The target was a type I restriction enzyme R protein N-terminal domain-containing protein from Bacteroidota.

Target sequence: MTTDFPPLNLPDATLQTRTGPSGKPEVLCLARKKWVALEPEEWVRQHVLAFLSESLGYPLGCMAVEHRLTLNGMPRRADVVCFTADQTPRLLVECKAPNVALSQDAVNQAARYNLVLKVPALLVTNGMQHAAYEVDPGGVSRPLQALPPCP

Starting nanobody, numbered sequentially along the chain: QVQLVESGGGLVQAGGSLRLSCAASGFTSSIGAMAWFRRAPGKEREFVAAILVDLVTTYYADSVKGRFTISRDHAKNTVSLQMNSLRPEDTAVYYCAAALRPFSKYYRASEYAYWGQGTRVTVSA

Computed backbone of the complex, before any changes:
Amino acid sequence: MTTDFPPLNLPDATLQTRTGPSGKPEVLCLARKKWVALEPEEWVRQHVLAFLSESLGYPLGCMAVEHRLTLNGMPRRADVVCFTADQTPRLLVECKAPNVALSQDAVNQAARYNLVLKVPALLVTNGMQHAAYEVDPGGVSRPLQALPPCP
Amino acid sequence: QVQLVESGGGLVQAGGSLRLSCAASGFTSSIGAMAWFRRAPGKEREFVAAILVDLVTTYYADSVKGRFTISRDHAKNTVSLQMNSLRPEDTAVYYCAAALRPFSKYYRASEYAYWGQGTRVTVSA
Repeated sequence: MTTDFPPLNLPDATLQTRTGPSGKPEVLCLARKKWVALEPEEWVRQHVLAFLSESLGYPLGCMAVEHRLTLNGMPRRADVVCFTADQTPRLLVECKAPNVALSQDAVNQAARYNLVLKVPALLVTNGMQHAAYEVDPGGVSRPLQALPPCP
Repeated sequence: QVQLVESGGGLVQAGGSLRLSCAASGFTSSIGAMAWFRRAPGKEREFVAAILVDLVTTYYADSVKGRFTISRDHAKNTVSLQMNSLRPEDTAVYYCAAALRPFSKYYRASEYAYWGQGTRVTVSA
């Protein structure tokens, strides 16, 4: 089963899809290794996971999807956190559906999660547009033109 | 009206360097990927290097890794190929290619819809 989603501004990914038990489409998550609902944001997320692994060398086994953290005493989930093999967090990713405009709110949310995670790089993407930032140890963010490959 | 124009080819001694440039004009949509391919005399066209324009991710054929660098110029619609440590086997016509969106098979010429006329590079022994 192929999806009806439009082509993204990301390299094509080889993904496994199926009709799930409820009759709704599902995709096998590359990182979580389980079937999840195939919705527009998930379509973007899976393409991002494939790109980070195949093009930038981040190990799929070191990606945490819906990574749990505590911010201001409240439980939160960061969309994707990529770790190196030594378990150092290197990249925080927030994915949106392709028809959702990237906004300052999305960037601010990624930045708030990074108060806890303290990764050196952020990516906010809807699969069509991509905004990448580096964050120095003092918390100052600067736009990046290219995401760093996995060390 | 859409054009890709290569420049910078020429004759160079082995061990030398050249910088190729490709200027893109007439595109009404954003370009997703740009690449360099080459055709040596008597051989099939082969992939050299590619760049995903917005993601700024680069790819290289094994034969040129460490010697060639693809980059996007300040003008955004210009892509360059810096070729260092040139060898006689690098002798070829070099072609610039473009696609409106990125794709996983960046090394396949059939995935690129737009092509330049080519610029000749000759590397003498």

All structures and binding outcomes described here were computed from models of the complex rather than measured.

The first candidate carried p.Leu55Asn + p.Ser104Lys. In the starting nanobody, which served as the initial reference, Leu55 of CDR2 rested against target Leu10, Phe51 and His130, while Ser104 of CDR3 grazed target Pro11 and Asp12. The candidate was predicted to bind far more weakly and had no reliable pose. A polar amide probably suited the largely hydrophobic patch poorly, although the lysine may also have contributed.

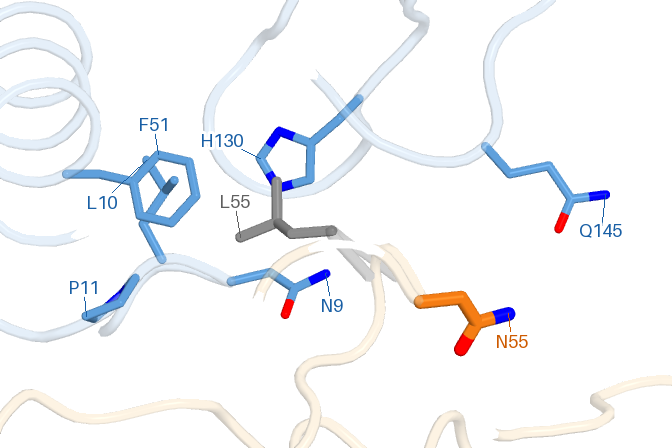
The p.Leu55Asn swap, overlaid on the reference pose, with the old side chain gray, the new one orange, and target residues including Leu10, Phe51 and His130 blue. In every panel, a dashed line is a polar contact in that particular model; the description keeps to bonds found in a majority of the models.

In p.Val56Gly + p.Phe103Met, the replaced valine had lain against target Gln145 and Ala146, and the phenylalanine had skimmed target Pro11 and Asp12. This candidate outperformed the start in silico and became the reference. Gly56 only brushed the valine's former partners, and Met103 lightly touched Pro11. These contacts did not explain the gain, though glycine may have eased the turn of CDR2.

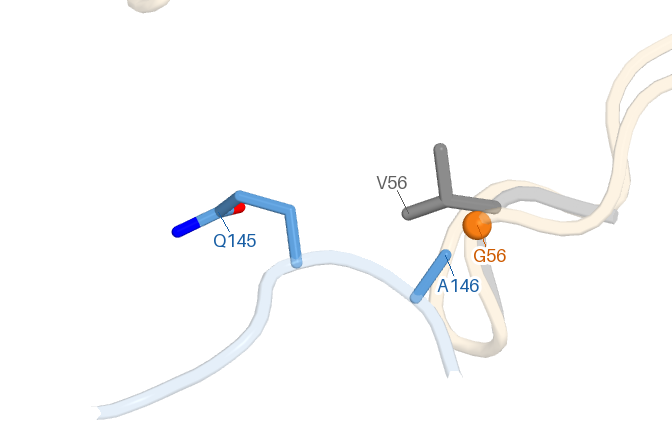
The p.Val56Gly swap beside target Gln145 and Ala146.

The pair p.Pro102Phe + p.Ser104Asn altered CDR3, where Pro102 sat against target Asn9, Leu10 and Pro11, and Ser104 made glancing contact with target Pro11, Asp12 and Glu54. Predicted binding was much weaker, and the nanobody could not be placed with confidence. Losing the compact, rigid proline plausibly spoiled the fit to this target loop, but neither swap was tested alone.

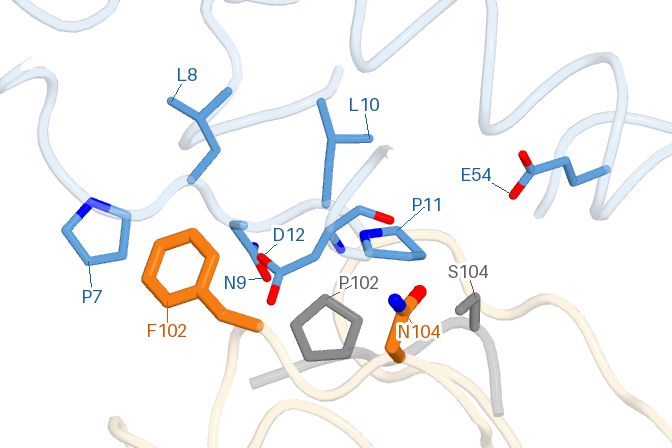
An overlay of p.Pro102Phe + p.Ser104Asn on the reference pose, near target Pro7 to Asp12 and Glu54.

Both CDR2 and CDR3 changed in p.Leu55Tyr + p.Arg101His. Leu55 had contacted target Leu10, Phe51 and His130; Arg101 had leaned on target Pro7, hydrogen-bonded to the backbone of Leu8 and Leu10, and formed a salt bridge with Asp12. The candidate underperformed severely in silico, yielding no dependable complex. Tyrosine may have crowded the patch, and the shorter, mostly neutral histidine was unlikely to reproduce the arginine's polar interactions.

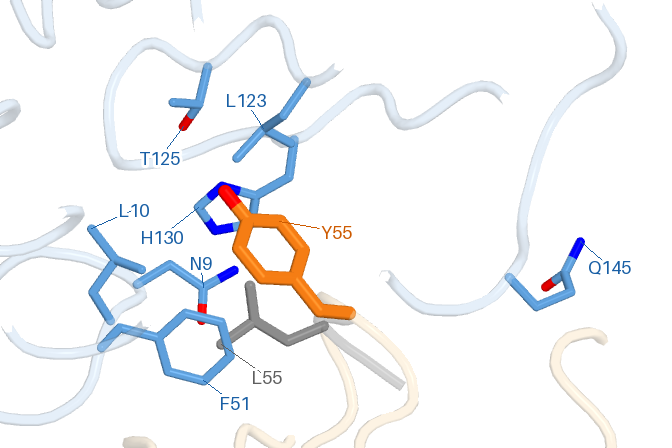
The p.Leu55Tyr swap on the reference pose, among target residues including Leu10, Phe51, Leu123 and His130.

With p.Leu55Phe + p.Ser104Asp, the same leucine on the target's Phe51 patch was exchanged along with the serine bordering target Pro11, Asp12 and Glu54. This nanobody was expected to bind far more weakly than the reference, and its position was uncertain. Phenylalanine preserved hydrophobicity, so shape may have mattered at position 55; alternatively, the acidic Asp12 and Glu54 may have repelled the new aspartate.

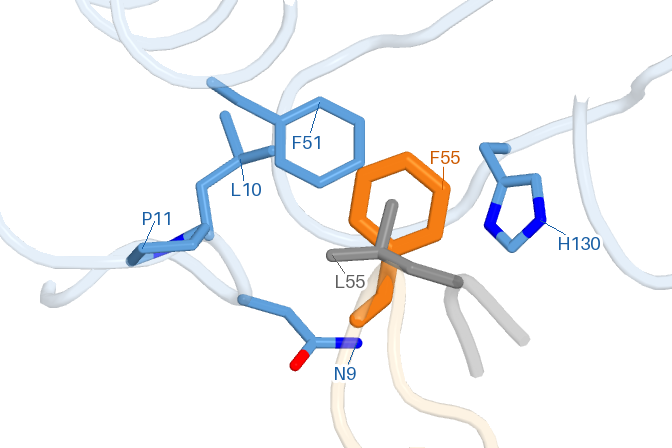
The p.Leu55Phe swap with target Asn9, Leu10, Pro11, Phe51 and His130.

The next candidate, p.Arg101Ile + p.Ser104Arg, replaced the arginine that engaged target Pro7, Leu8, Leu10 and Asp12, and the serine at the edge of that loop. In silico it fell far below the reference. No trustworthy pose emerged despite the unchanged net charge, suggesting that a nearby positive charge could not substitute for the placement and hydrogen bonding of Arg101.

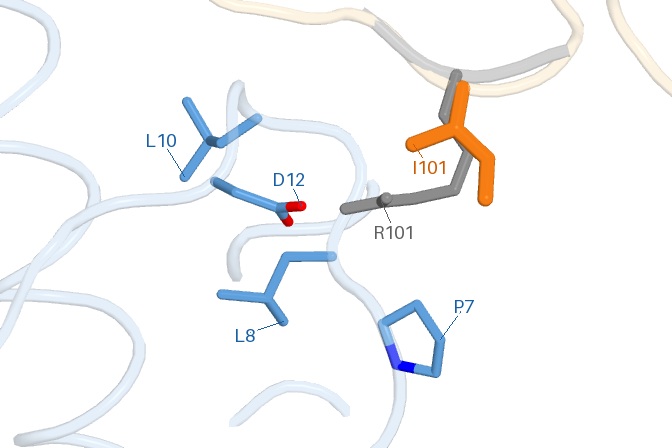
The p.Arg101Ile swap superimposed on the reference pose, with target Pro7, Leu8, Leu10 and Asp12.

Leucine entered both loops in p.Gly56Leu + p.Pro102Leu. Gly56 had lightly touched target Gln145 and Ala146, and Pro102 had fitted against target Asn9 to Pro11. Much weaker binding was predicted, with no well-defined binding mode. Since glycine permits unusual backbone angles and proline restricts them, either swap could have disturbed the shape of its loop.

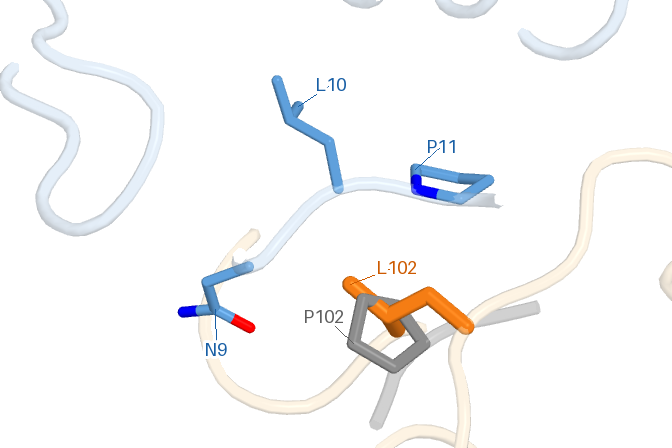
The p.Pro102Leu swap next to target Asn9, Leu10 and Pro11.

The combination p.Ala33Gln + p.Asp54Asn involved a CDR1 alanine without persistent target contact and a CDR2 aspartate hydrogen-bonded to target Asn9. It was predicted to bind more tightly and was carried forward as the reference. Gln33 likewise had no steady partner on the target, and Asn54 rested against Asn9 without the hydrogen bond. Nearby, binder Leu52 gained contact with target Phe51, while binder Leu55 lost target Leu10. A subtle repositioning of CDR2 may have helped, but neither swap could be credited alone.

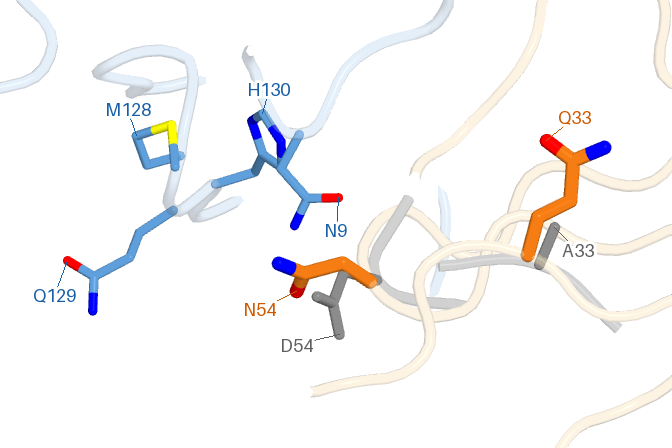
The swaps p.Ala33Gln + p.Asp54Asn with target Asn9, Met128, Gln129 and His130.

On this background, p.Leu55Asn + p.Gly56Gln replaced the leucine contacting target Phe51 and His130 and the glycine skirting target Gln145 and Ala146. The candidate underperformed by a wide margin in silico and lacked a credible pose. Asn55 had now fared poorly with two different companion swaps, supporting the inference that this site preferred a nonpolar side chain.

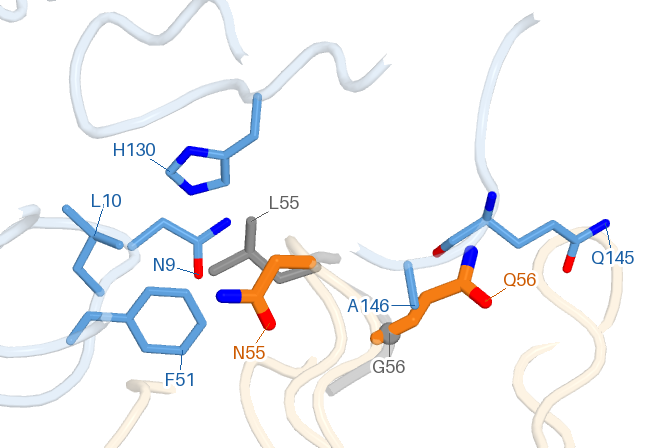
An overlay of p.Leu55Asn + p.Gly56Gln on the reference pose, near target Phe51, His130, Gln145 and Ala146.

In p.Leu52Met + p.Pro102Asn, the outgoing leucine had bridged target Pro11 and Phe51, and the proline had lain along target Asn9 to Pro11. Computed binding was far weaker. Met52 kept the leucine's partners, while Asn102 hydrogen-bonded with the backbone and side chain of Asn9 and retained Leu10 but lost Pro11. Binder Leu55 also gained a backbone hydrogen bond to target Leu147. The added bonds apparently could not offset the lost fit or rigidity, perhaps because polar groups must give up water to form them.

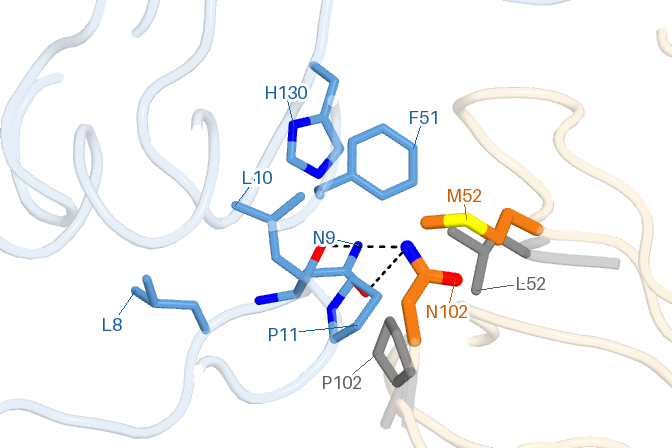
The swaps p.Leu52Met + p.Pro102Asn with target Leu8 to Pro11, Phe51 and His130.

The candidate p.Leu52Phe + p.Arg101Leu changed the leucine between target Pro11 and Phe51 together with the arginine, which in this reference touched target Pro7 and hydrogen-bonded to the Leu8 backbone. It was predicted to bind much more weakly, and its contacts could not be reliably assigned. The aromatic ring may have been too bulky at position 52, and a leucine side chain at 101 could donate no hydrogen bond.

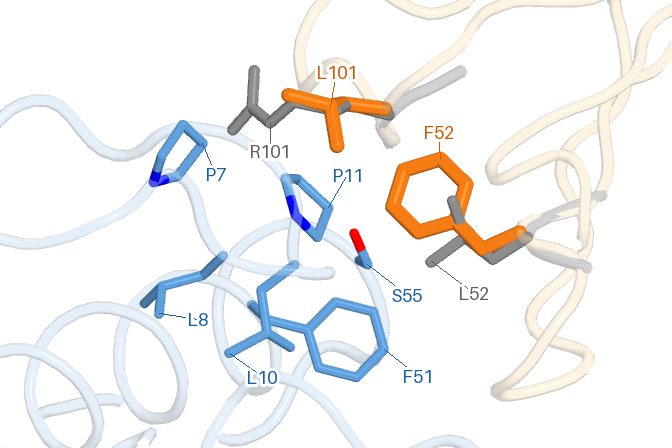
The swaps p.Leu52Phe + p.Arg101Leu on the reference pose, near target Pro7, Leu8, Pro11 and Phe51.

Next came p.Leu55Ile + p.Arg101Tyr, affecting the leucine against target Phe51 and His130 and the arginine against target Pro7 and Leu8. Relative to the reference it underperformed greatly in silico, with no convincing placement. Isoleucine branches closer to the backbone than leucine and may have fitted less well, although losing the arginine could equally have accounted for the result.

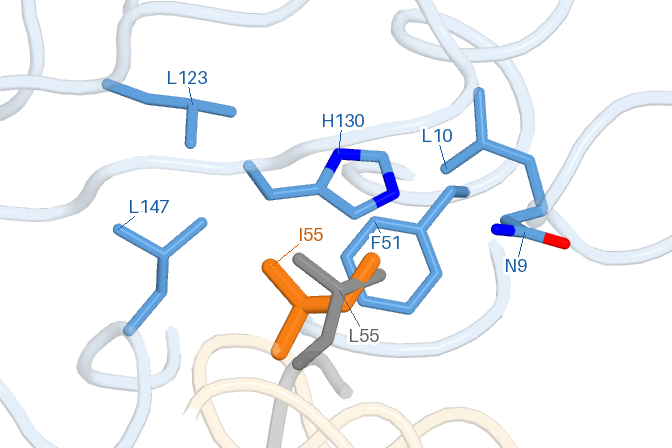
The p.Leu55Ile swap among target residues including Phe51, Leu123, His130 and Leu147.

The pair p.Asn54Asp + p.Met103Ser restored aspartate where Asn54 had rested on target Asn9, and replaced a methionine that grazed target Pro11 and Asp12. Tighter binding was predicted, making this the new reference. Asp54 regained the hydrogen bond to Asn9, while Ser103 kept the same marginal contacts as methionine. Either that bond or a small polar residue at the rim may have helped; because gains had accompanied swaps in both directions at position 54, aspartate was not shown to be superior.

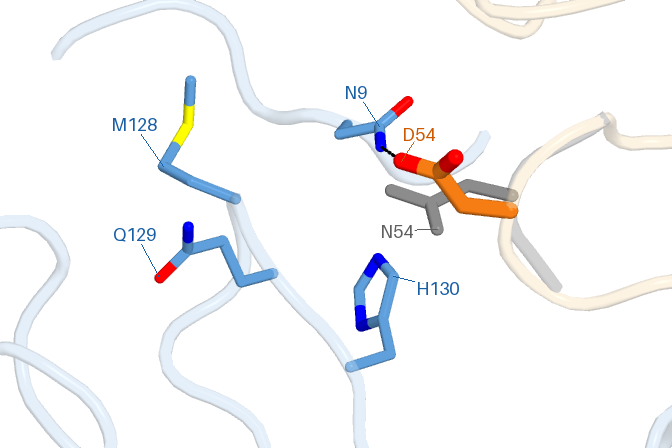
The p.Asn54Asp swap with target Asn9, Met128, Gln129 and His130.

In p.Tyr59His + p.Arg101Trp, the original CDR2 tyrosine had both touched and hydrogen-bonded to Ser55 in a target helix, and the arginine now simply lay against target Pro7. The candidate was predicted to bind far more weakly. His59 scarcely reached Ser55, whereas Trp101 spread over target Pro7, Leu8 and Met128. That broader contact seemingly failed to compensate for losing the tyrosine's hydrogen bond, the arginine's charge, or both.

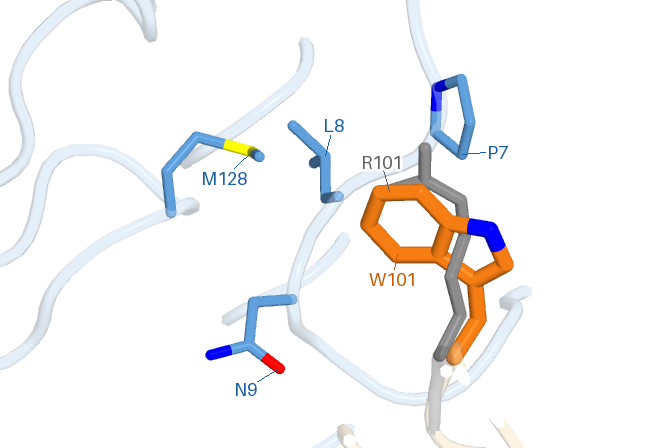
The p.Arg101Trp swap beside target Pro7, Leu8, Asn9 and Met128.

The swaps p.Thr57Val + p.Pro102Tyr replaced a CDR2 threonine resting on target Phe51 and the proline against target Asn9 to Pro11. In silico the candidate underperformed heavily, and its pose was unresolved. Valine is close to threonine in size, making the bulky replacement of proline the likelier cause, though a role for the threonine hydroxyl could not be excluded.

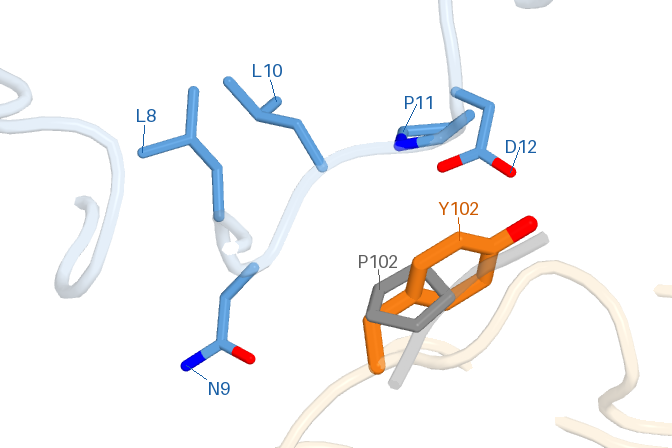
The p.Pro102Tyr swap alongside target Leu8 to Asp12.

The best design overall carried p.Ala33Gln + p.Val56Gly + p.Phe103Ser relative to the start. It was predicted to bind far more tightly than the starting nanobody, and its interface was modelled with confidence.

Final sequence: QVQLVESGGGLVQAGGSLRLSCAASGFTSSIGQMAWFRRAPGKEREFVAAILVDLGTTYYADSVKGRFTISRDHAKNTVSLQMNSLRPEDTAVYYCAAALRPSSKYYRASEYAYWGQGTRVTVSA

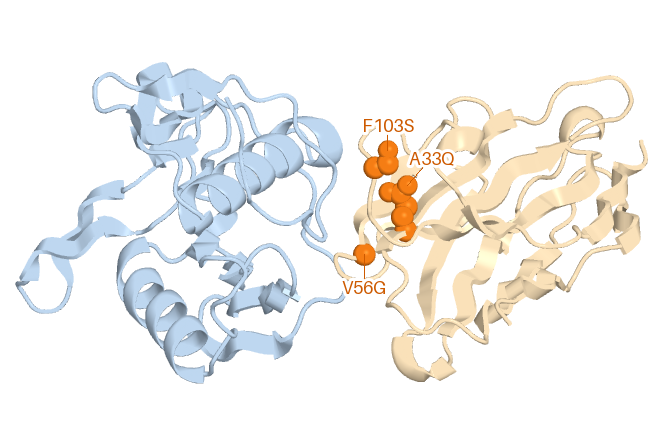
The final complex, with the target pale blue, the binder pale orange and side chains differing from the start as orange spheres.

Taken together, the predictions favored a binder that covered the target's Phe51 patch with CDR2 and followed its Pro7 to Asp12 loop with CDR3. In CDR2, this meant medium-sized aliphatic side chains, with Leu52 on target Pro11 and Phe51 and Leu55 on target Phe51 and His130, supported by Thr57. Around them, binder Asp54 and Tyr59 supplied hydrogen bonds to target Asn9 and Ser55, respectively, although asparagine was also tolerated at 54. In CDR3, the preferred residues were a long, cationic Arg101 over target Pro7 and a compact Pro102 against target Asn9 to Pro11. In the final model, the binder's small, polar Ser104 also hydrogen-bonded to target Asp12, and its framework Arg72 to the backbone of target Gln145.

Predicted gains came with changes around this core: glycine at 56, serine at 103 and glutamine at 33. Every candidate that replaced binder Leu52, Leu55, Arg101, Pro102 or Ser104 fared far worse, as did those altering Thr57 or Tyr59, although paired swaps left individual contributions uncertain. The predictions therefore argued against polar or aromatic residues at 55, against giving up Arg101 or Pro102, and against taking extra contacts as evidence of a better fit.